The hard part of this site is that it asks for two kinds of chemistry at once. The target is an NADPH-dependent FMN reductase-like domain from an unclassified Elusimicrobiota bacterium, and the patch in question mixes grease with charge. F62, A67, P71 and L72 offer nonpolar surface, but D63, D64, K68 and E74 sit among them, and the neighboring strand (V34, E35, K36, F38) alternates in the same way. A binder has to cover the nonpolar parts without stranding the charges.

The binder is a nanobody, numbered sequentially along the chain shown. The structures here are predicted, and the verdicts on binding are computed from them, not measured at the bench.

Target: MKLLAIYGSPRENGNTDILLNEAVKVAGTNKYAVEKLFIRDLNIKPCRGCRACDTTGNCVIFDDMTAKVYPLLETCDIVVISSPVFYYGLPGHLKCMIDRAQCFWAKKYLIKSQISNLKFEIERRGGFICAGATKGEKLFDGVRLTVKYFYDSFNIKYAEELFVRRVDQKGEVLAVDAVKDAYEFGKKITA

Starting nanobody: QVQLQESGGGLVQAGGSLRLSCAASGSISSMNGLGWYRQAPGKQRELVAVIVRGEPKYADSVKGRFTISRDNAKNTVYLQMDSLRPEDTAVYYCNAWTIGTNTRDYWGQGTQVTVSS

Predicted starting complex, target first:
């Protein structure tokens, strides 16, 4: 059983890195091998909207999506994304990864390919850990929708979320009781 | 901990061939991905060839000229480069990654390939 942990923050060891690291601690005890993927370390070109993938189900851009991201998303049993909120959205580098899911959307909805692995025939589980600096009730509405529809392209159910408000500078998540919540999130998503 | 060491680079005339090798140290018996990247001066590092779940894939610029392969018994990845062109001049890097806790990408130090016209 494999858990893919996607670290979407541009900032190493920031609040959402801390939360995701805590959430995956329980994965080993629940027989999940954890694979960590740091978006900030990848060269991912943005989707150009060319729609070449509508007929093939494959993106024509040959980069770290091809080498690392797609293979992990195809083979993992659980996916968890962590990210801060940037302007009520996801950071740009993470959004490049999100937009490159178009080829899997095409596989699912346009091509409806008989070529599938067992991971796409079985609904998998996805989680989302997000932190923002403000208190507003709508702070996470946009990013929730974005991640939910990203997961849909890979036949992943949006099953668990952890949203932390009022954290901005590195380590502020340690001053609130969010670390315990991250551990409980990890227990729920790996149950 | 895995360390990667590239070899086989050098100077070659256009139309020539080189074979790059990437020897791995430590236990990598279940590698998930193996690849070759290159970086020309002043340019970003780009993916050249990759093996993912046993299937080789290539950048369009090298398809039909380059062949990636692996020898599991020797823990070695190869890049056979035929019909070399001056635009193939770059530092070539081996990259590998595995499943496991605290696993990140493993990179070699690079080997220079220079193709003269």
């Amino acid at each position: 059983m494999k858990l893919l942990a996607i670290y979407g923050s541009p900032r190493e060891n920031g609040n959402t890195d801390i939360l995701l690291n805590e959430a995956v601690k329980v994965a080993g005890t629940n027989k999940y091998a954890v694979e960590k993927l740091f978006i900030r370390d990848l060269n991912i070109k943005p989707c150009r909207g060319c729609r070449a993938c509508d007929t093939t189900g494959n993106c024509v851009i040959f980069d770290d999506m091809t080498a690392k991201v797609y293979p992990l998303l195809e083979t993992c049993d659980i996916v968890v994304i962590s990210s801060p909120v940037f302007y009520y959205g996801l950071p740009g580098h993470l959004k490049c990864m999100i937009d490159r899911a178009q080829c899997f959307w095409a596989k699912k909805y346009l091509i409806k390919s008989q070529i599938s692995n067992l991971k796409f025939e079985i609904e998998r589980r996805g989680g989302f850990i997000c932190a923002g600096a403000t208190k507003g009730e709508k702070l996470f509405d946009g990013v929730r929708l974005t991640v939910k529809y990203f997961y849909d392209s890979f036949n992943i159910k949006y099953a668990e979320e952890l949203f932390v408000r009022r954290v901005d500078q590195k380590g502020e998540v340690l001053a609130v009781d969010a670390v315990k919540d991250a551990y409980e999130f990890g227990k729920k998503i790996t149950a | 901990q895995v360390q990667l060491q590239e070899s086989g680079g050098g100077l070659v005339q256009a139309g020539g061939s080189l074979r790059l090798s990437c020897a791995a140290s430590g236990s990598i018996s279940s590698m998930n991905g193996l690849g070759w990247y290159r970086q020309a001066p002043g340019k970003q590092r780009e993916l050249v060839a990759v093996i993912v779940r046993g299937e080789p894939k290539y950048a369009d610029s090298v398809k039909g000229r380059f062949t990636i392969s692996r020898d599991n018994a020797k823990n070695t990845v190869y890049l056979q480069m035929d019909s070399l062109r001056p635009e193939d001049t770059a530092v070539y890097y081996c990259n590998a990654w595995t499943i496991g806790t605290n696993t990140r990408d493993y990179w070699g130090q690079g080997t220079q390939v220079t193709v003269s016209s």

In the starting model, CDR2 and the framework beside it cover F62: L47, V50, K57 and A59 all pack there. R53 forms a salt bridge with target E74, and Y37 hydrogen-bonds to D64. CDR3 supplies the rest: N95 hydrogen-bonds to K68, W97 packs on K68 and L72, and R104 and D105 form salt bridges with D41 and K68. Each trial below is compared with the baseline, meaning the best design so far.

### Trial 1: V50T + G100Y

V50, in CDR2, packs on target F62 and A67. G100, in CDR3, only grazes V34 and E35. The edits put a smaller-greased, hydroxyl-bearing threonine at 50 and a bulky aromatic at 100.

The pair is predicted to be damaging, so the baseline stays as it was. The model places neither new residue reliably, so no new contacts can be read. One possible reason is that threonine's polar hydroxyl suits the nonpolar F62/A67 surface less well than valine does, but the trial can't separate the two edits.

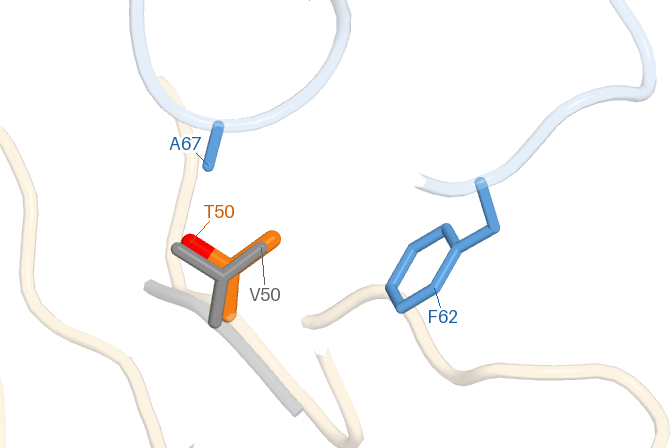
Close-up of V50T, with the old side chain gray, the new one orange, and target residues F62 and A67 blue. Only one of the repeated predictions is pictured each time, with dashes for its possible hydrogen bonds; only those that persist from model to model count as bonds in the text.

### Trial 2: I99Y + D105L

Both edits are in CDR3. I99 packs on target K2, while D105 packs on K68 and forms a salt bridge with it. The second edit therefore trades a charge pair for grease.

Together they are computed to be favorable, and both carry forward into a new baseline. Y99 now packs on E35 and L72, and L105 still packs on K68 without the salt bridge. W97 shifts too, gaining A67 and losing L72. A likely contributor is the tyrosine ring, which offers a broad surface to L72, though the credit can't be divided between the edits.

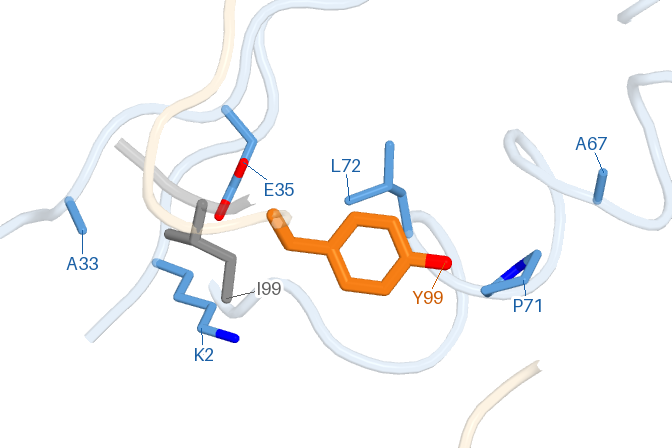
Close-up of I99Y near target residues K2, E35, A67 and L72.

### Trial 3: Y58F + R104E

Y58, in CDR2, barely reaches F62. R104, in CDR3, does much more in the current baseline: it forms salt bridges with target E12 and D41 and packs on D41, although target R40 sits close by with the same charge.

This pair scores far below the baseline and is not kept. F58 grazes F62 much as tyrosine did, while E104 holds no steady contact. The probable problem is charge: glutamate would face two acidic residues where arginine had paired with them.

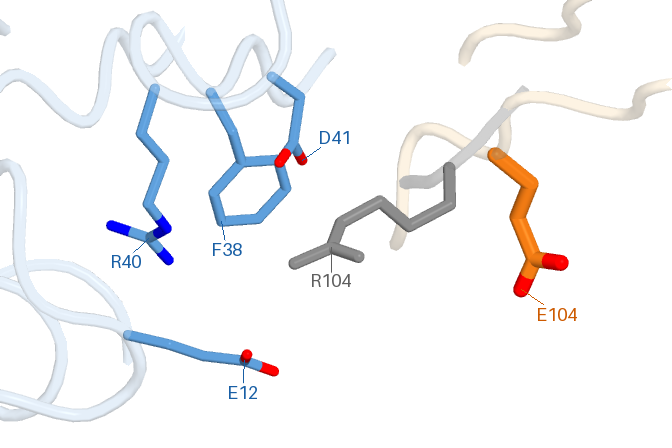
Close-up of R104E near target residues E12, F38, R40 and D41.

### Trial 4: V50M + G100N

V50 still packs on F62 and A67. G100 now has a clearer job, a hydrogen bond from its backbone to target E35. The edits bring in a longer, flexible nonpolar chain at 50 and a polar side chain at 100.

The predicted effect is strongly negative, and the baseline holds. Neither new residue gets a trustworthy position. Methionine is as greasy as the site would seem to want, so polarity can't be the complaint at 50; its extra length, or the added side chain at 100, may be.

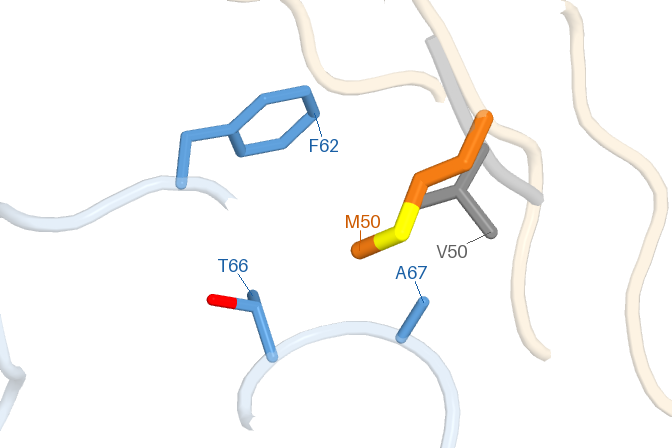
Close-up of V50M near target residues F62, T66 and A67.

### Trial 5: K57D + N95F

K57, in CDR2, lays its long side chain against target F62. N95, in CDR3, hydrogen-bonds to K68. One edit reverses a charge and shortens the side chain; the other swaps a polar group for an aromatic ring.

The combination is predicted to be severely damaging and is dropped. No dependable contacts can be read for D57 or F95. Phenylalanine's side chain can't make a conventional hydrogen bond to K68, which may account for part of the loss, but the two edits remain entangled.

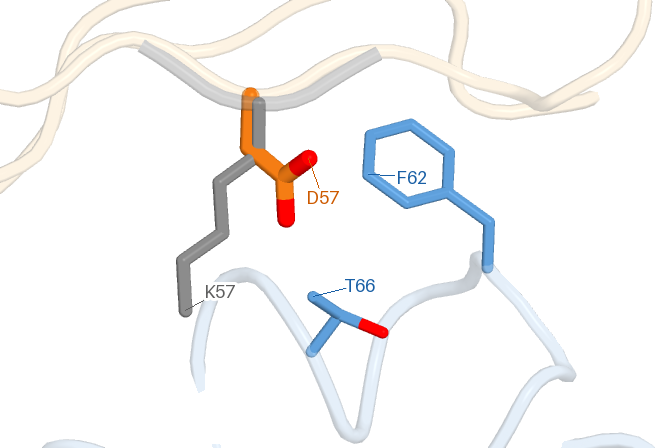
Close-up of K57D, laid onto the earlier design's pose, near target residues F62 and T66.

### Trial 6: Y99R + R104M

Y99 packs on E35 and L72, and R104 keeps its salt bridges with E12 and D41. The edits add a positive charge at 99 and remove one at 104.

The computed result is heavily unfavorable, so neither edit is adopted. Both new side chains lack a confident placement. Methionine has no charge to offer E12 and D41, a plausible cost, though how much arginine at 99 adds to it is unknown.

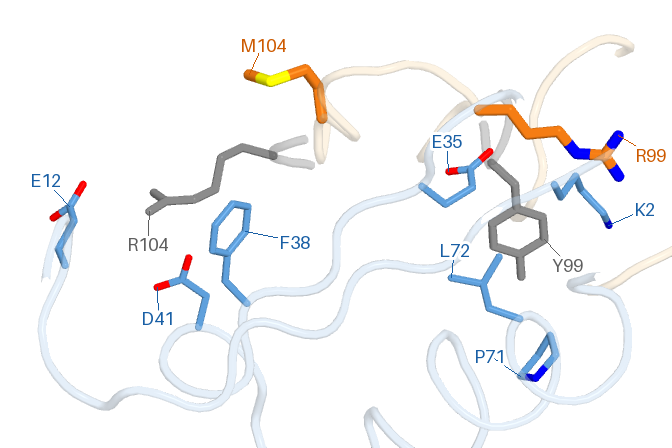
Close-up of Y99R and R104M near target residues E12, E35, D41 and L72.

### Trial 7: Y58I + Y99L

Y58 again only skims F62, while Y99 packs on E35 and L72. Both edits replace an aromatic residue with a branched nonpolar one.

The pair lands far below the baseline, which is unchanged. The contacts don't explain it well: I58 touches F62 as lightly as before, and L99 keeps E35 and L72 and even adds K2. Losing two aromatic rings may matter in ways a contact list misses.

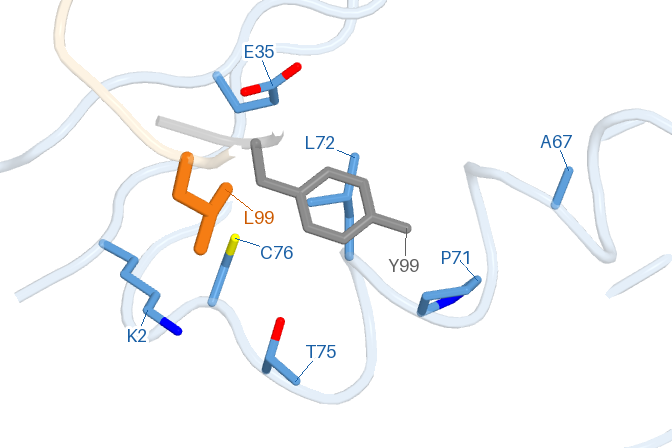
Close-up of Y99L near target residues K2, E35 and L72.

### Trial 8: R104A

This trial tests position 104 alone. The arginine bridges to E12 and D41 and packs on D41; alanine removes nearly the whole side chain.

By itself, the edit is predicted to be highly damaging, and R104 stays. A104 has no steady contact with the target. The simplest inference is that the lost positive charge leaves E12 and D41 unpaired, and that this outweighs any relief from R40 nearby.

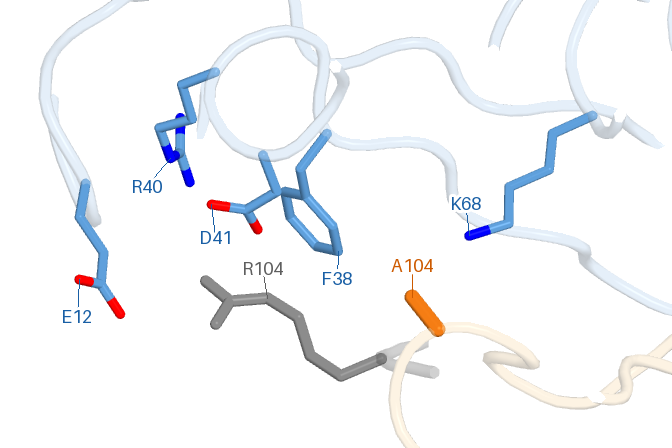
Close-up of R104A near target residues E12, F38, R40 and D41.

### Trial 9: N95I + G100S

N95 hydrogen-bonds to K68, and the backbone of G100 hydrogen-bonds to E35. The edits place a nonpolar branched residue at 95 and a small hydroxyl side chain at 100.

The predicted effect is again strongly negative, and the baseline is retained. Neither replacement settles into a reliable position. As with phenylalanine, isoleucine's side chain can't replace the polar contact with K68; whether serine at 100 also hurts isn't resolved.

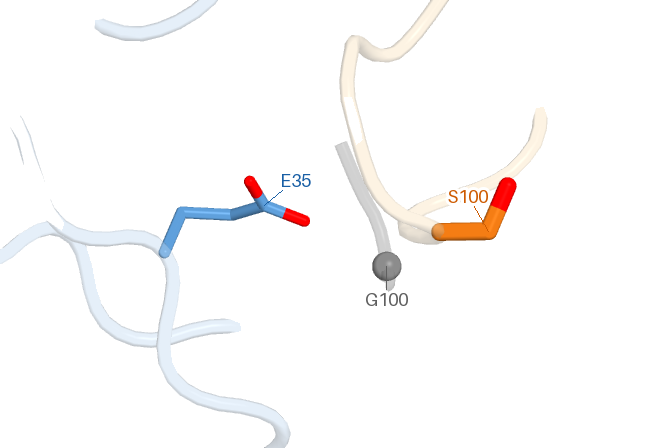
Close-up of G100S near target residue E35.

### Trial 10: R104Y + L105W

R104 makes its salt bridges with E12 and D41, and L105 packs on K68. The edits set two large aromatics side by side.

They score below the baseline, a plain drop rather than a collapse, and are not carried forward. W105 still packs on K68, but Y104 finds no steady partner. Tyrosine is polar and sizable yet carries no positive charge, which is probably what the acidic pair misses.

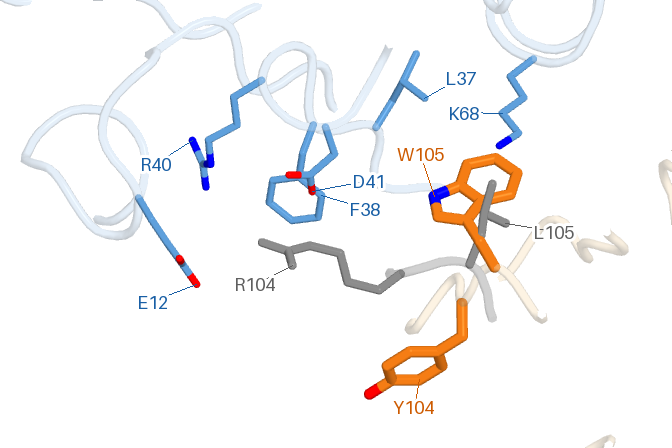
Close-up of R104Y and L105W near target residues E12, R40, D41 and K68.

### Trial 11: R104Y

Here the tyrosine is tried without its neighbor. The residue it replaces is the same R104, paired with E12 and D41.

The edit alone is computed to be unfavorable, to a similar plain degree, so arginine remains. Y104 again makes no lasting contact, and L47 stops packing on A67. The tyrosine is therefore enough to produce a predicted loss without L105W, consistent with a need for positive charge.

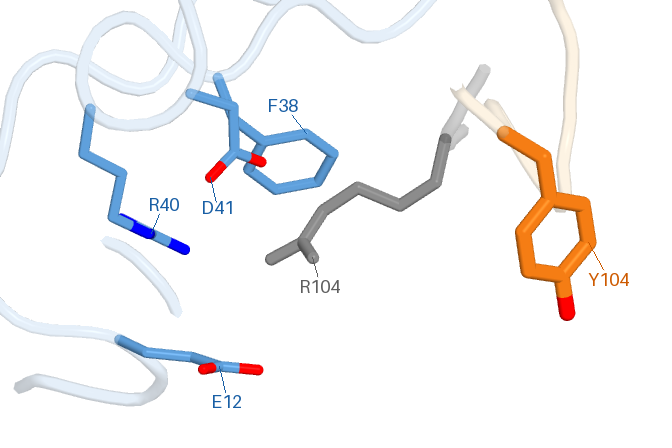
Close-up of R104Y near target residues E12, F38, R40 and D41.

### Trial 12: K57V

K57 packs on F62. Valine is nonpolar, so on paper it might seem a better match for a phenylalanine, but it is much shorter.

The model disagrees: the edit is predicted to be greatly damaging, and K57 stays. V57 has no confident placement. Because both aspartate and valine fare badly here, the shared feature is lost length, so the lysine's long chain may be what reaches across F62.

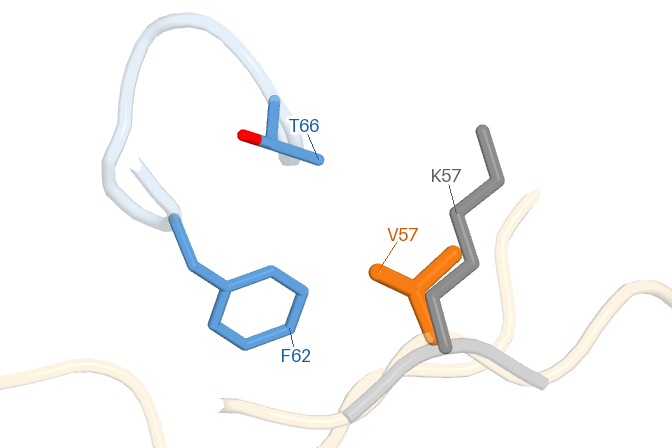
Close-up of K57V, laid onto the earlier design's pose, near target residues F62 and T66.

### Trial 13: T103P

T103, in CDR3, barely meets target K36. Proline replaces its hydroxyl with a compact nonpolar ring.

This single edit is predicted to be strongly advantageous and becomes part of the baseline. P103 packs on K36 and F38. Elsewhere, the backbones of G100 and T101 gain hydrogen bonds with the backbones of K36 and V34, and R53 packs on P71, while L47 loses A67. The likely gain at 103 itself is nonpolar surface set against F38.

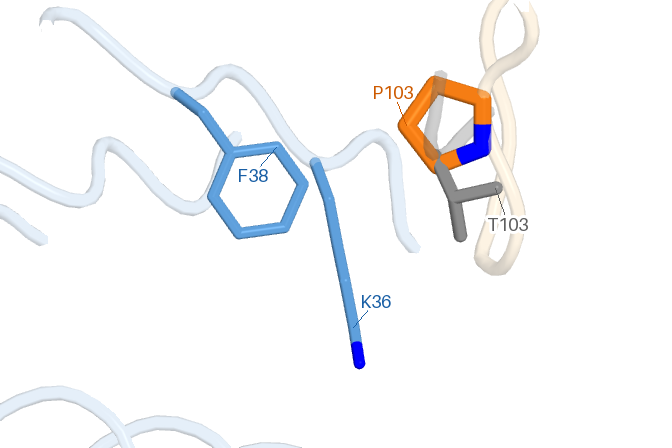
Close-up of T103P near target residues K36 and F38.

### Trial 14: A59V + P103W

A59, in CDR2, packs on F62, and P103 packs on K36 and F38. Both edits enlarge a nonpolar side chain, the second one greatly.

The pair is computed to be unfavorable, and the baseline stands. V59 keeps F62. W103 actually touches more than proline did, adding L37, L42 and a hydrogen bond to D41. Yet the backbone hydrogen bonds of G100 and T101 to the strand disappear, with only one new one, from Y99 to K36. The tryptophan's bulk may cost more in backbone pairing than it earns in surface.

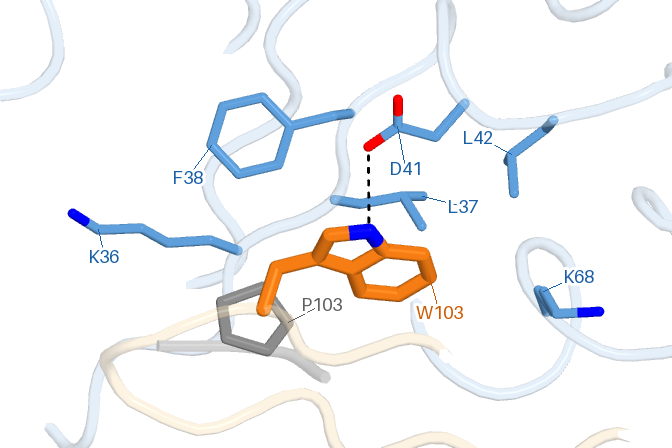
Close-up of P103W near target residues K36, F38, D41 and L42.

### Trial 15: Y99F

In the current baseline Y99 packs on L72. Phenylalanine keeps the ring and removes only the hydroxyl.

The edit scores below the baseline and is set aside. F99 packs on L72 and also on K68, so its own contacts don't explain the drop. R53 does lose its salt bridge with E74, and the missing hydroxyl may matter as well, though no hydrogen bond is seen for it.

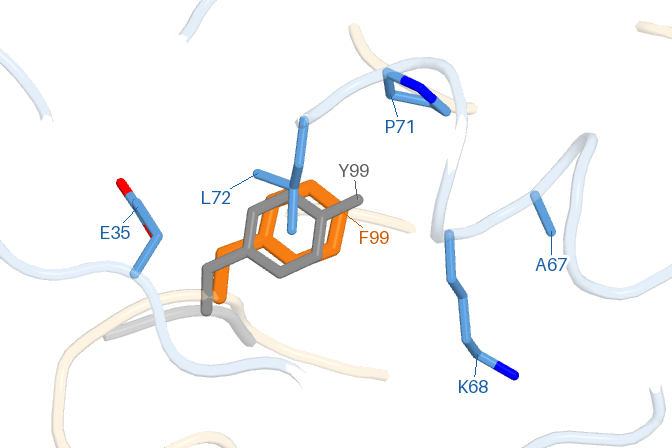
Close-up of Y99F near target residues E35, K68 and L72.

### Trial 16: Y99L

The same Y99, packed on L72, now gives way to leucine with no second edit alongside.

It is predicted to be damaging, and tyrosine stays. L99 still packs on L72, but N95 no longer hydrogen-bonds to K68. Leucine has neither ring nor hydroxyl, so it keeps the grease while losing the rest of what tyrosine brings.

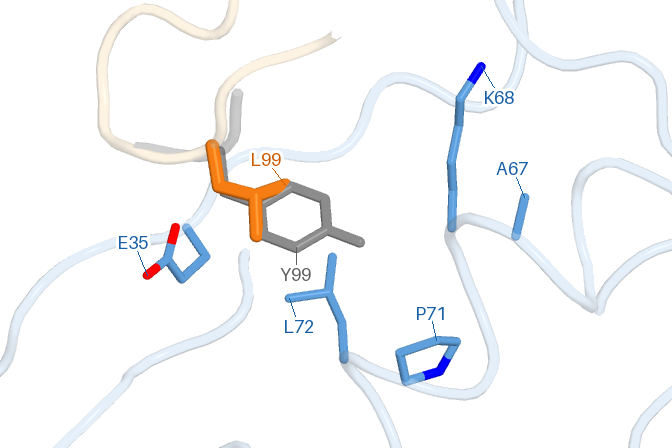
Close-up of Y99L near target residues E35, K68 and L72.

### Trial 17: T101L + L105N

T101 packs on V34 and pairs with it backbone to backbone. L105 now only brushes D41 and K68. The edits put grease at 101 and a polar amide at 105.

Together they are predicted to be advantageous, and both join the baseline. L101 keeps its backbone bond and its packing on V34, and adds K36. N105 merely brushes K68. R53 trades P71 for T75, and Y37 loses a hydrogen bond to K68. Leucine's larger nonpolar surface is the likelier help, but no trial isolates it.

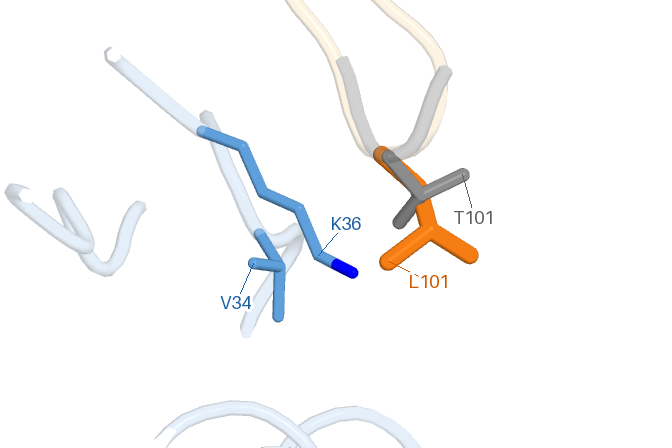
Close-up of T101L near target residues V34 and K36.

### Where the design ends up

The best design overall carries I99Y, T101L, T103P and D105N relative to the start, and is predicted to bind far better than it.

Final nanobody: QVQLQESGGGLVQAGGSLRLSCAASGSISSMNGLGWYRQAPGKQRELVAVIVRGEPKYADSVKGRFTISRDNAKNTVYLQMDSLRPEDTAVYYCNAWTYGLNPRNYWGQGTQVTVSS

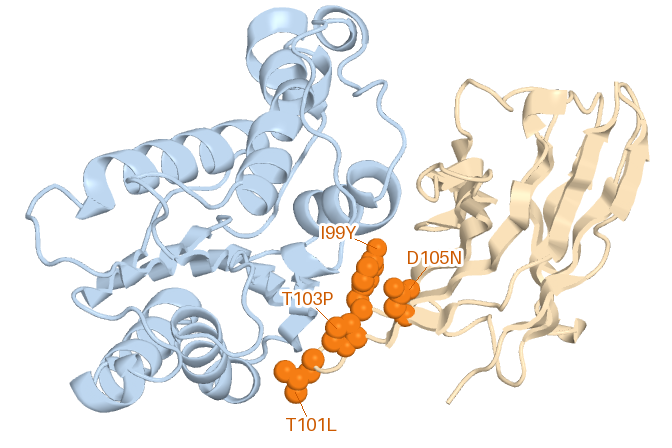
The whole final complex, with the target pale blue, the binder pale orange, and the side chains that differ from the start shown as orange spheres.

### What this target wants from a binder

The predictions favor a CDR3 that runs along the V34–F38 strand, making backbone hydrogen bonds while small or medium nonpolar side chains cover the surface. Proline at 103 is the clearest case, as it was tested alone. Leucine at 101 looks suitable but arrived with a partner. Tryptophan at 103 warns that more contacts need not mean a better score, though A59V came with it.

Position 99 favors tyrosine: phenylalanine and leucine both score lower alone. Keep a residue at 95 that can hydrogen-bond to K68, since both nonpolar replacements came with losses, albeit in pairs. Glycine at 100 is the cautious choice for the same reason.

Around F62, keep the long lysine at 57 and valine at 50; the evidence is firmer for 57, where valine failed alone. Position 58 remains unsettled.

At 104, the predictions favor arginine opposite E12 and D41, and every replacement scored lower. Those tests all predate T103P, however, and the final model no longer lists a confident contact there. Above all, avoid giving up a charge or hydrogen bond that already has a partner unless the replacement clearly earns its place.